# Mutations at the interface between a nanobody and phosphopantetheine adenylyltransferase

The nanobody covers a surface of helices and loops on phosphopantetheine adenylyltransferase from Francisella tularensis subsp. novicida, where nonpolar patches lie among hydroxyl and charged groups. All structures here are predictions, and every effect on binding is computed from them rather than measured.

Target sequence: MNKIAIYPGTFDPITNGHVDLVERALNIFDEIVVAVSTAYGKNTLFDIRIREQMIKEVFKDNQRVKVVSFQGLLVDTAVKHNACAIVRGLRAVSDFDYEFQMSSMNNKLNSDIQTIFLTPSEKFSCISSTLVRAVAIHNYKRVDEFVPECVFREIKLKYSKE

Starting binder sequence: QVQLQESGGGLVQAGESLRLSCAASGGTLSDYQNGWFRQAPGKEREFVASIEGLLNSTYAMDFVKGRFTISRDNSKNTLYLQMNSLKPEDTAVYYCAALQEEPGDILPSGLVYWGQGTQVTVSS

Backbone model:
Amino acid sequence: MNKIAIYPGTFDPITNGHVDLVERALNIFDEIVVAVSTAYGKNTLFDIRIREQMIKEVFKDNQRVKVVSFQGLLVDTAVKHNACAIVRGLRAVSDFDYEFQMSSMNNKLNSDIQTIFLTPSEKFSCISSTLVRAVAIHNYKRVDEFVPECVFREIKLKYSKE
Amino acid sequence: QVQLQESGGGLVQAGESLRLSCAASGGTLSDYQNGWFRQAPGKEREFVASIEGLLNSTYAMDFVKGRFTISRDNSKNTLYLQMNSLKPEDTAVYYCAALQEEPGDILPSGLVYWGQGTQVTVSS
């Protein structure tokens, strides 16, 4: 049976930490669906089209990764794409309460879908979208080592014109 | 909400050491990713080093790697930056930061809580 997991997030932007998590999840699952939240009504650094575009470019050579956007309930998107599990990263103690609550809610909405948590690998444990955005606002050139090449190009375009 | 107060800055000679402290109140540092930034006169604020709250993994930018060490004492709720082999280029205001992670990376909350800064001046 083909095991498909869904990896939801805002990805604003996708970082080398997110890429690492997808690659590690592919050691467990046959396919990963990266599900980009539209983040409707929220201020994002990049709009949904650009965020989705960057992720597609990152994984363009990996046929085991599918990239979609979503706006409604995550479990409905998971069913639509035949995912048996939700994959989430867990980086901080403060994340646990939220992630546990969301995992419980999603399981209540559809009991056939489990949430699996992965911790970051040591190399990428200090990389987050929040850190990338904080560094980019002040000195975008310093984010190069935290993000994929195509993401760095988009950050450069946004901040070098200002 | 967490509040941050830096201390330990001052005037030193090149090659000397300083240890910066950042005391936190109104929140627990280990609940956040913590970092040090610096801003030299006329320049943009730049990232220096960070420590991950869950596993205490550390990262330092290449321009300070091997000279600066970030650490945290959870019993004192205090973040540190040990600065060795200081150079005139290290002259800056140093800021402590607590980065509020997006819960599950689904909701962009991306808040950074800043301290007020402490001056480090390195004379040749």

Numbering is sequential along each chain. Initially, binder framework residues F37 and F47 cover target V135, CDR1 and CDR2 meet the stretches around target R91 and C126, and CDR3 reaches target T10 and Y98. Each variant is built on and compared with the baseline, the best design so far.

## 1. Position 54

With L to F at position 54 in CDR2, predicted affinity is about the same. Leucine rests against target R91 and A92. Phenylalanine keeps these contacts, reaches V93 and forms a backbone hydrogen bond with R91. The additions bring no clear benefit, and leucine stays.

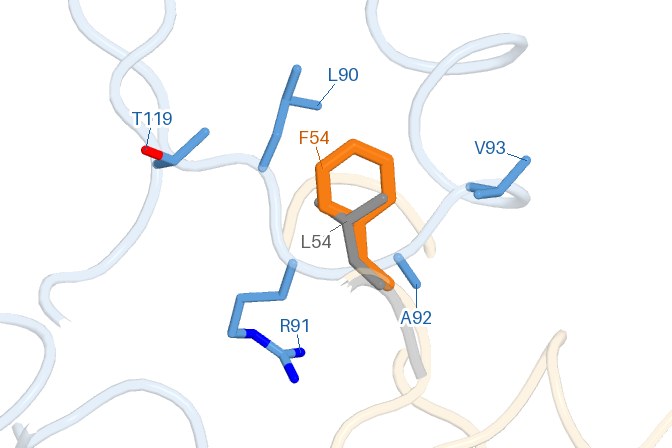
L to F at position 54, with the old side chain gray, the new one orange and target residues, including R91, A92 and V93, blue. In every panel, a dashed line is a polar contact in that particular model; the discussion ignores those that don't recur across predictions.

## 2. Positions 110 and 111

Combining G to L at position 110 with L to S at position 111 lowers predicted affinity. Both original CDR3 residues graze target T130, and G110 also brushes target R133. The variant cannot be placed reliably, so its contacts are unknown. Losing glycine's flexibility may disturb the loop, and neither mutation is kept.

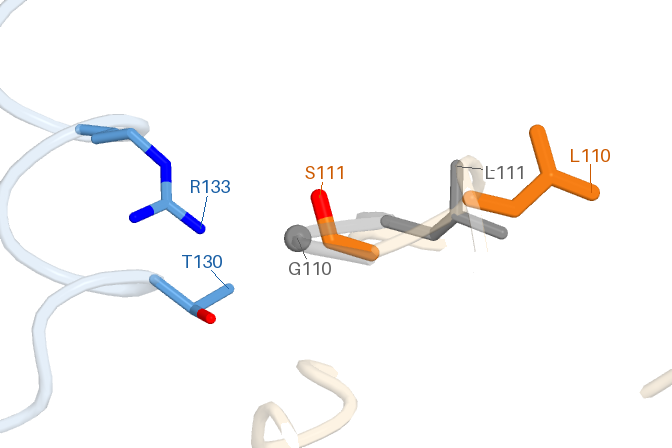
G to L at position 110 and L to S at position 111, laid onto the earlier pose beside target T130 and R133.

## 3. Positions 54 and 112

The variant with L to Y at position 54 and V to Y at position 112 is predicted to bind worse and is dropped. Binder L54 contacts target R91 and A92, while V112 in CDR3 skims target A134. The new binding geometry is uncertain. Since position 54 tolerates phenylalanine, the added hydroxyl or the bulk at 112 may be responsible.

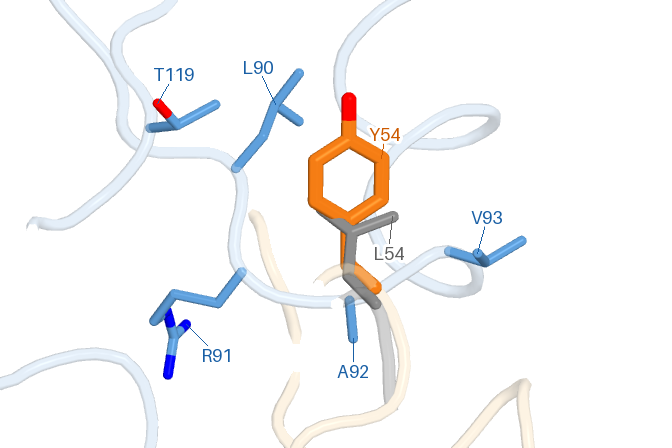
L to Y at position 54, near target R91, A92 and V93.

## 4. Positions 33 and 58

Predicted affinity is lower with Q to W at position 33 and T to D at position 58. In CDR1, Q33 hydrogen-bonds to target S128 and the C126 backbone, whereas T58 in CDR2 only grazes C126. Tryptophan probably cannot reproduce the amide's bonds, but no dependable model of the complex confirms this. The baseline stands.

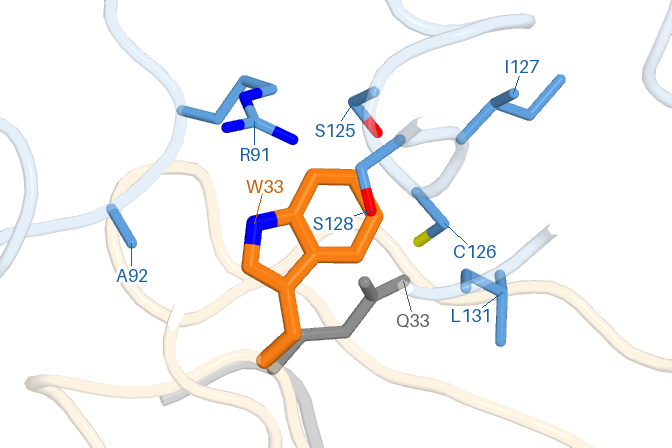
Q to W at position 33, with target S125, C126, S128 and L131.

## 5. Positions 31 and 58

D to A at position 31 with T to S at position 58 leaves predicted binding essentially unchanged. CDR1 residue 31 hydrogen-bonds to target S94 through its backbone, which alanine preserves. Serine, like threonine, makes only glancing contact with target C126. Neither mutation is carried forward.

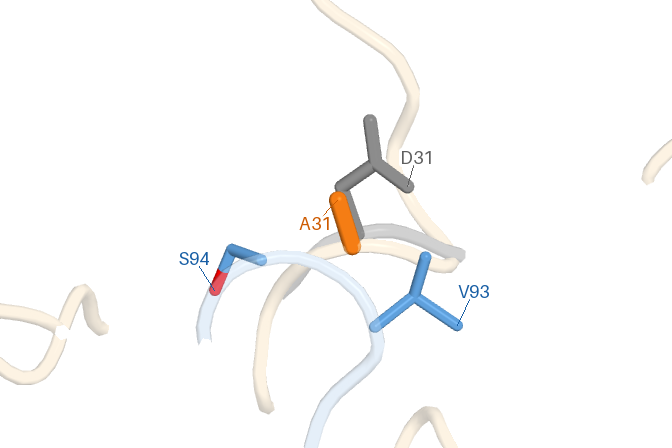
D to A at position 31, beside target V93 and S94.

## 6. Positions 104 and 107

With G to S at position 104 and L to E at position 107, both in CDR3, the nanobody is predicted to bind better. Glycine's backbone bonds to target R88 and E99 give way to a serine hydrogen bond with R88 and contact with Y98. Residue 107 remains peripheral, brushing target T10 and now K42. The contacts suggest a benefit from serine, although it is not tested alone. Both mutations enter the baseline.

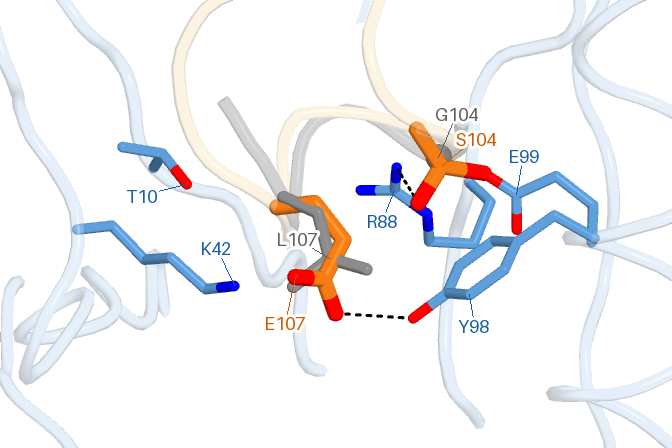
G to S at position 104 and L to E at position 107, with target T10, K42, R88, Y98 and E99.

## 7. Positions 58, 59 and 103

A variant carrying T to R at position 58, Y to T at position 59 and P to D at position 103 is predicted to bind more weakly. Residue 58 stays marginal. Threonine at 59 retains target C126 but loses tyrosine's contact with F146 and hydrogen bond to E145. Aspartate at 103 only skims target Y98, where proline sat closely. Either loss could explain the result, and the variant is discarded.

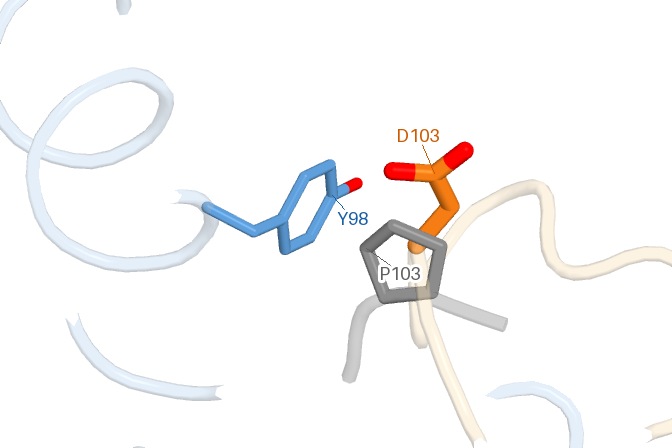
P to D at position 103, next to target Y98.

## 8. Position 101

E to L at position 101 raises predicted affinity and is retained. This CDR3 glutamate forms a salt bridge with target R91 and hydrogen bonds with S128 and T130, whereas leucine only lightly contacts R91, A92 and S128. Elsewhere, binder Q33 gains contact with target L131, the binder Q100 backbone bonds to target T130, and binder E102 pairs with target R133. These adjustments, or a lower cost of shedding water, may outweigh the lost bonds.

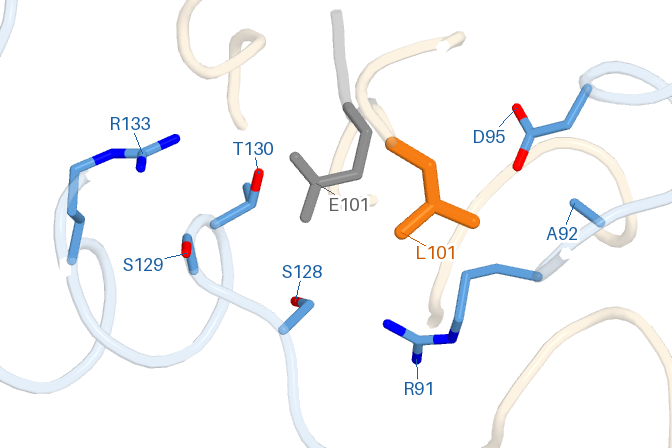
E to L at position 101, among target R91, A92, S128, T130 and R133.

## 9. Positions 104 and 105

After S to Y at position 104 and D to H at position 105, the nanobody is predicted to bind worse. Residue 104 moves from target Y98 to P8, G9, L74 and R88. Histidine meets target M102, but aspartate's backbone hydrogen bonds to target T10 disappear. The larger side chains may force a less favorable loop arrangement, and both are set aside.

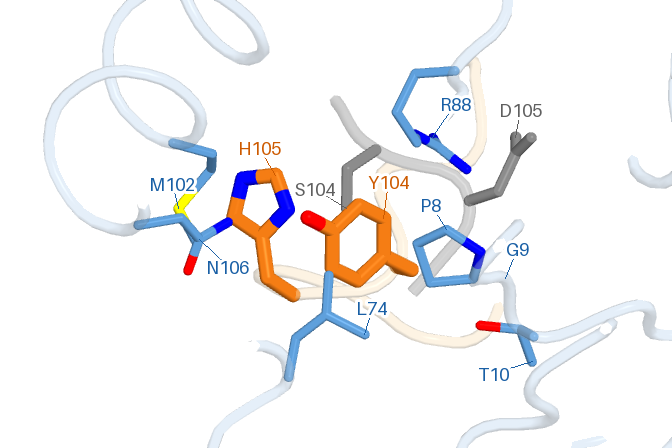
S to Y at position 104 and D to H at position 105, with the old binder laid onto the new pose near target P8, T10, R88 and M102.

## 10. Position 102

Predicted affinity holds steady with E to P at position 102. The salt bridge to target R133 is replaced by faint contacts with D95 and T130, and binder S104 loses its contact with target Y98. The bridge appears dispensable, unless proline's rigidity compensates for it. The baseline keeps glutamate.

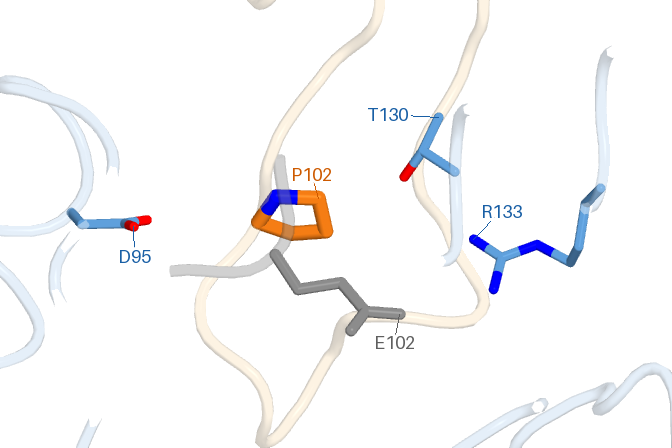
E to P at position 102, with target D95, T130 and R133.

## 11. Positions 102 and 107

Pairing E to P at position 102 with E to Y at position 107 gives a variant predicted to bind more weakly. Proline again removes the bridge to target R133. Tyrosine lies against target K42 and Y98, where glutamate only grazed T10 and K42. Because proline alone is neutral, the result points to tyrosine in this combination, although its contacts do not explain the decline. Neither mutation is adopted.

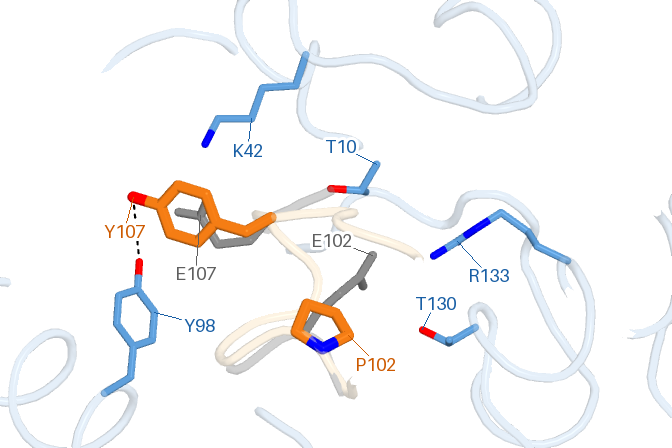
E to P at position 102 and E to Y at position 107, with target T10, K42, Y98 and R133.

## 12. Positions 50 and 106

S to T at position 50 with I to L at position 106 yields a far higher predicted affinity. In CDR2, threonine's extra methyl group accompanies closer contact with target C126, which serine hardly reached. In CDR3, residue 106 trades a backbone bond to target T10 for nonpolar contact with Y98. Binder F37 and L101 also settle against target A134 and R91, respectively, while binder Q33 loses target L131. Improved shape fit is a plausible cause, and the pair joins the baseline with its separate contributions unresolved.

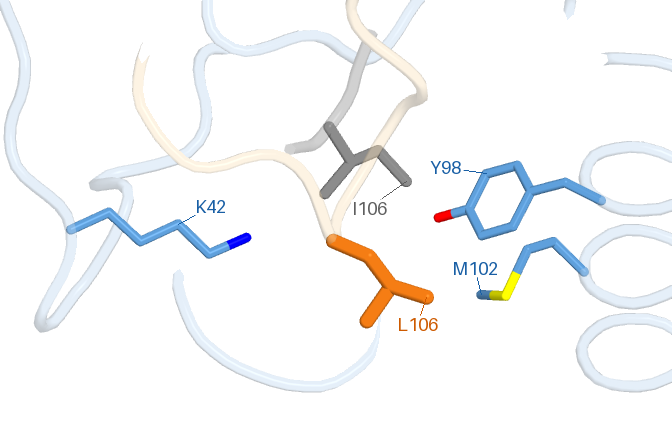
I to L at position 106, with the old binder laid onto the new pose near target K42, Y98 and M102.

## 13. Positions 50, 103 and 110

With T to K at position 50, P to L at position 103 and G to R at position 110, the nanobody is predicted to bind far worse. In the baseline, these positions respectively contact target C126, rest on Y98 and graze T130 and R133. The variant has no trustworthy placement. Crowding by lysine, altered loop shape and repulsion near target R133 are all possible, and none of the mutations is kept.

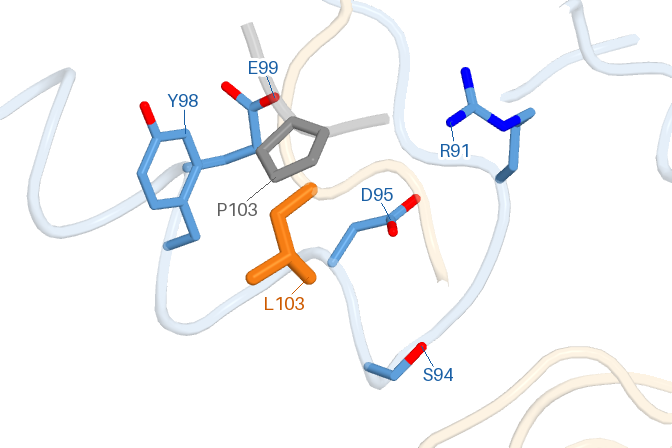
P to L at position 103, near target R91, D95, Y98 and E99.

## 14. Positions 57, 107 and 108

The combination of S to Y at position 57, E to F at position 107 and P to G at position 108 is predicted to bind more tightly and becomes the baseline. In CDR2, tyrosine replaces a hydrogen bond to target S125 with packing against E122 and S125. Residue 107 gives up a backbone bond to target K42 and lays its ring against P8, G9, S37 and F70. Glycine bonds through its backbone to target T10, whereas proline merely brushed K42.

Binder E102, S104 and S109 also gain contacts with target T10, E99 and D12, respectively, while S109 releases target N43. Glycine may let the loop deliver phenylalanine to a patch that tyrosine did not occupy in variant 11.

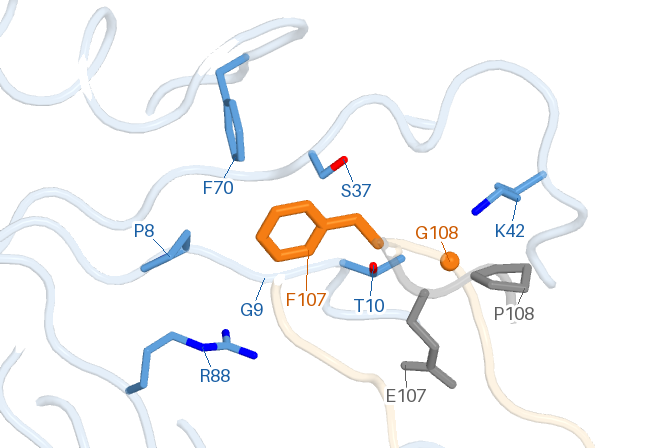
E to F at position 107 and P to G at position 108, with the old binder laid onto the new pose near target P8, G9, T10, S37 and F70.

## 15. Positions 102 and 107

E to S at position 102 with F to W at position 107 makes little difference to predicted affinity. Serine loses glutamate's hydrogen bonds to target T10 and only skims D95. Tryptophan retains target G9, S37 and F70 but not P8, and binder D31 loses a bond to target S94. The patch seems to accept either ring, and the baseline is unchanged.

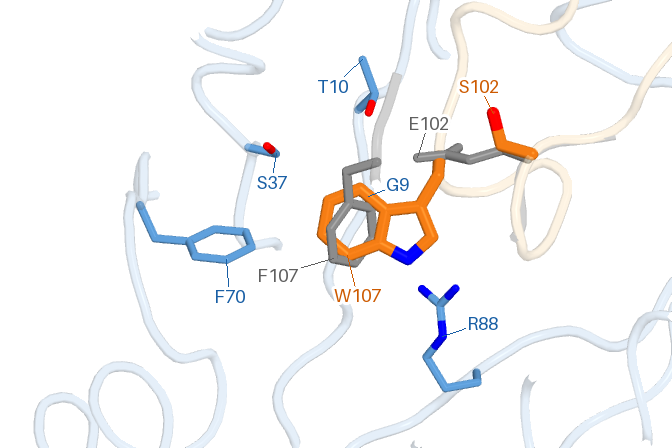
F to W at position 107 and E to S at position 102, with the old binder laid onto the new pose near target G9, T10, S37 and F70.

## The final design and what the target favors

The best design is variant 14, which is predicted to bind far better than the start and has a confidently modelled interface. It carries the new residues T50, Y57, L101, S104, L106, F107 and G108.

Final binder sequence: QVQLQESGGGLVQAGESLRLSCAASGGTLSDYQNGWFRQAPGKEREFVATIEGLLNYTYAMDFVKGRFTISRDNSKNTLYLQMNSLKPEDTAVYYCAALQLEPSDLFGSGLVYWGQGTQVTVSS

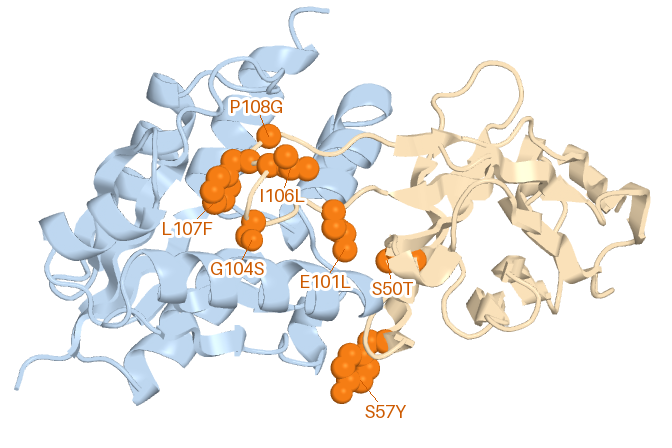
The final complex, with the target pale blue, the binder pale orange and side chains that differ from the start as orange spheres.

The predictions favor close nonpolar fit supported by well-placed polar groups. In the unvaried framework, binder F37 and F47 cover target L131, A134 and V135, and binder E46 pairs with target R142. Around target C126, the favored binder has an amide at 33, a small branched side chain at 50 and tyrosines at 57 and 59. Position 54 accepts leucine or phenylalanine.

In CDR3, the predictions favor leucine over glutamate at 101, the only gain isolated to a single mutation. Combined variants support proline at 103, a small polar residue at 104, leucine at 106, and phenylalanine or tryptophan at 107 followed by glycine, with the ring facing target F70. Binder positions 31 and 102 appear tolerant.

The changes to avoid, all inferred from combined variants, are bulky replacements at 33, 50 or 104, removal of the ring at 59, tyrosine at 107 alongside prolines at 102 and 108, and loss of binder P103 or G110. Each accompanies lower predicted affinity.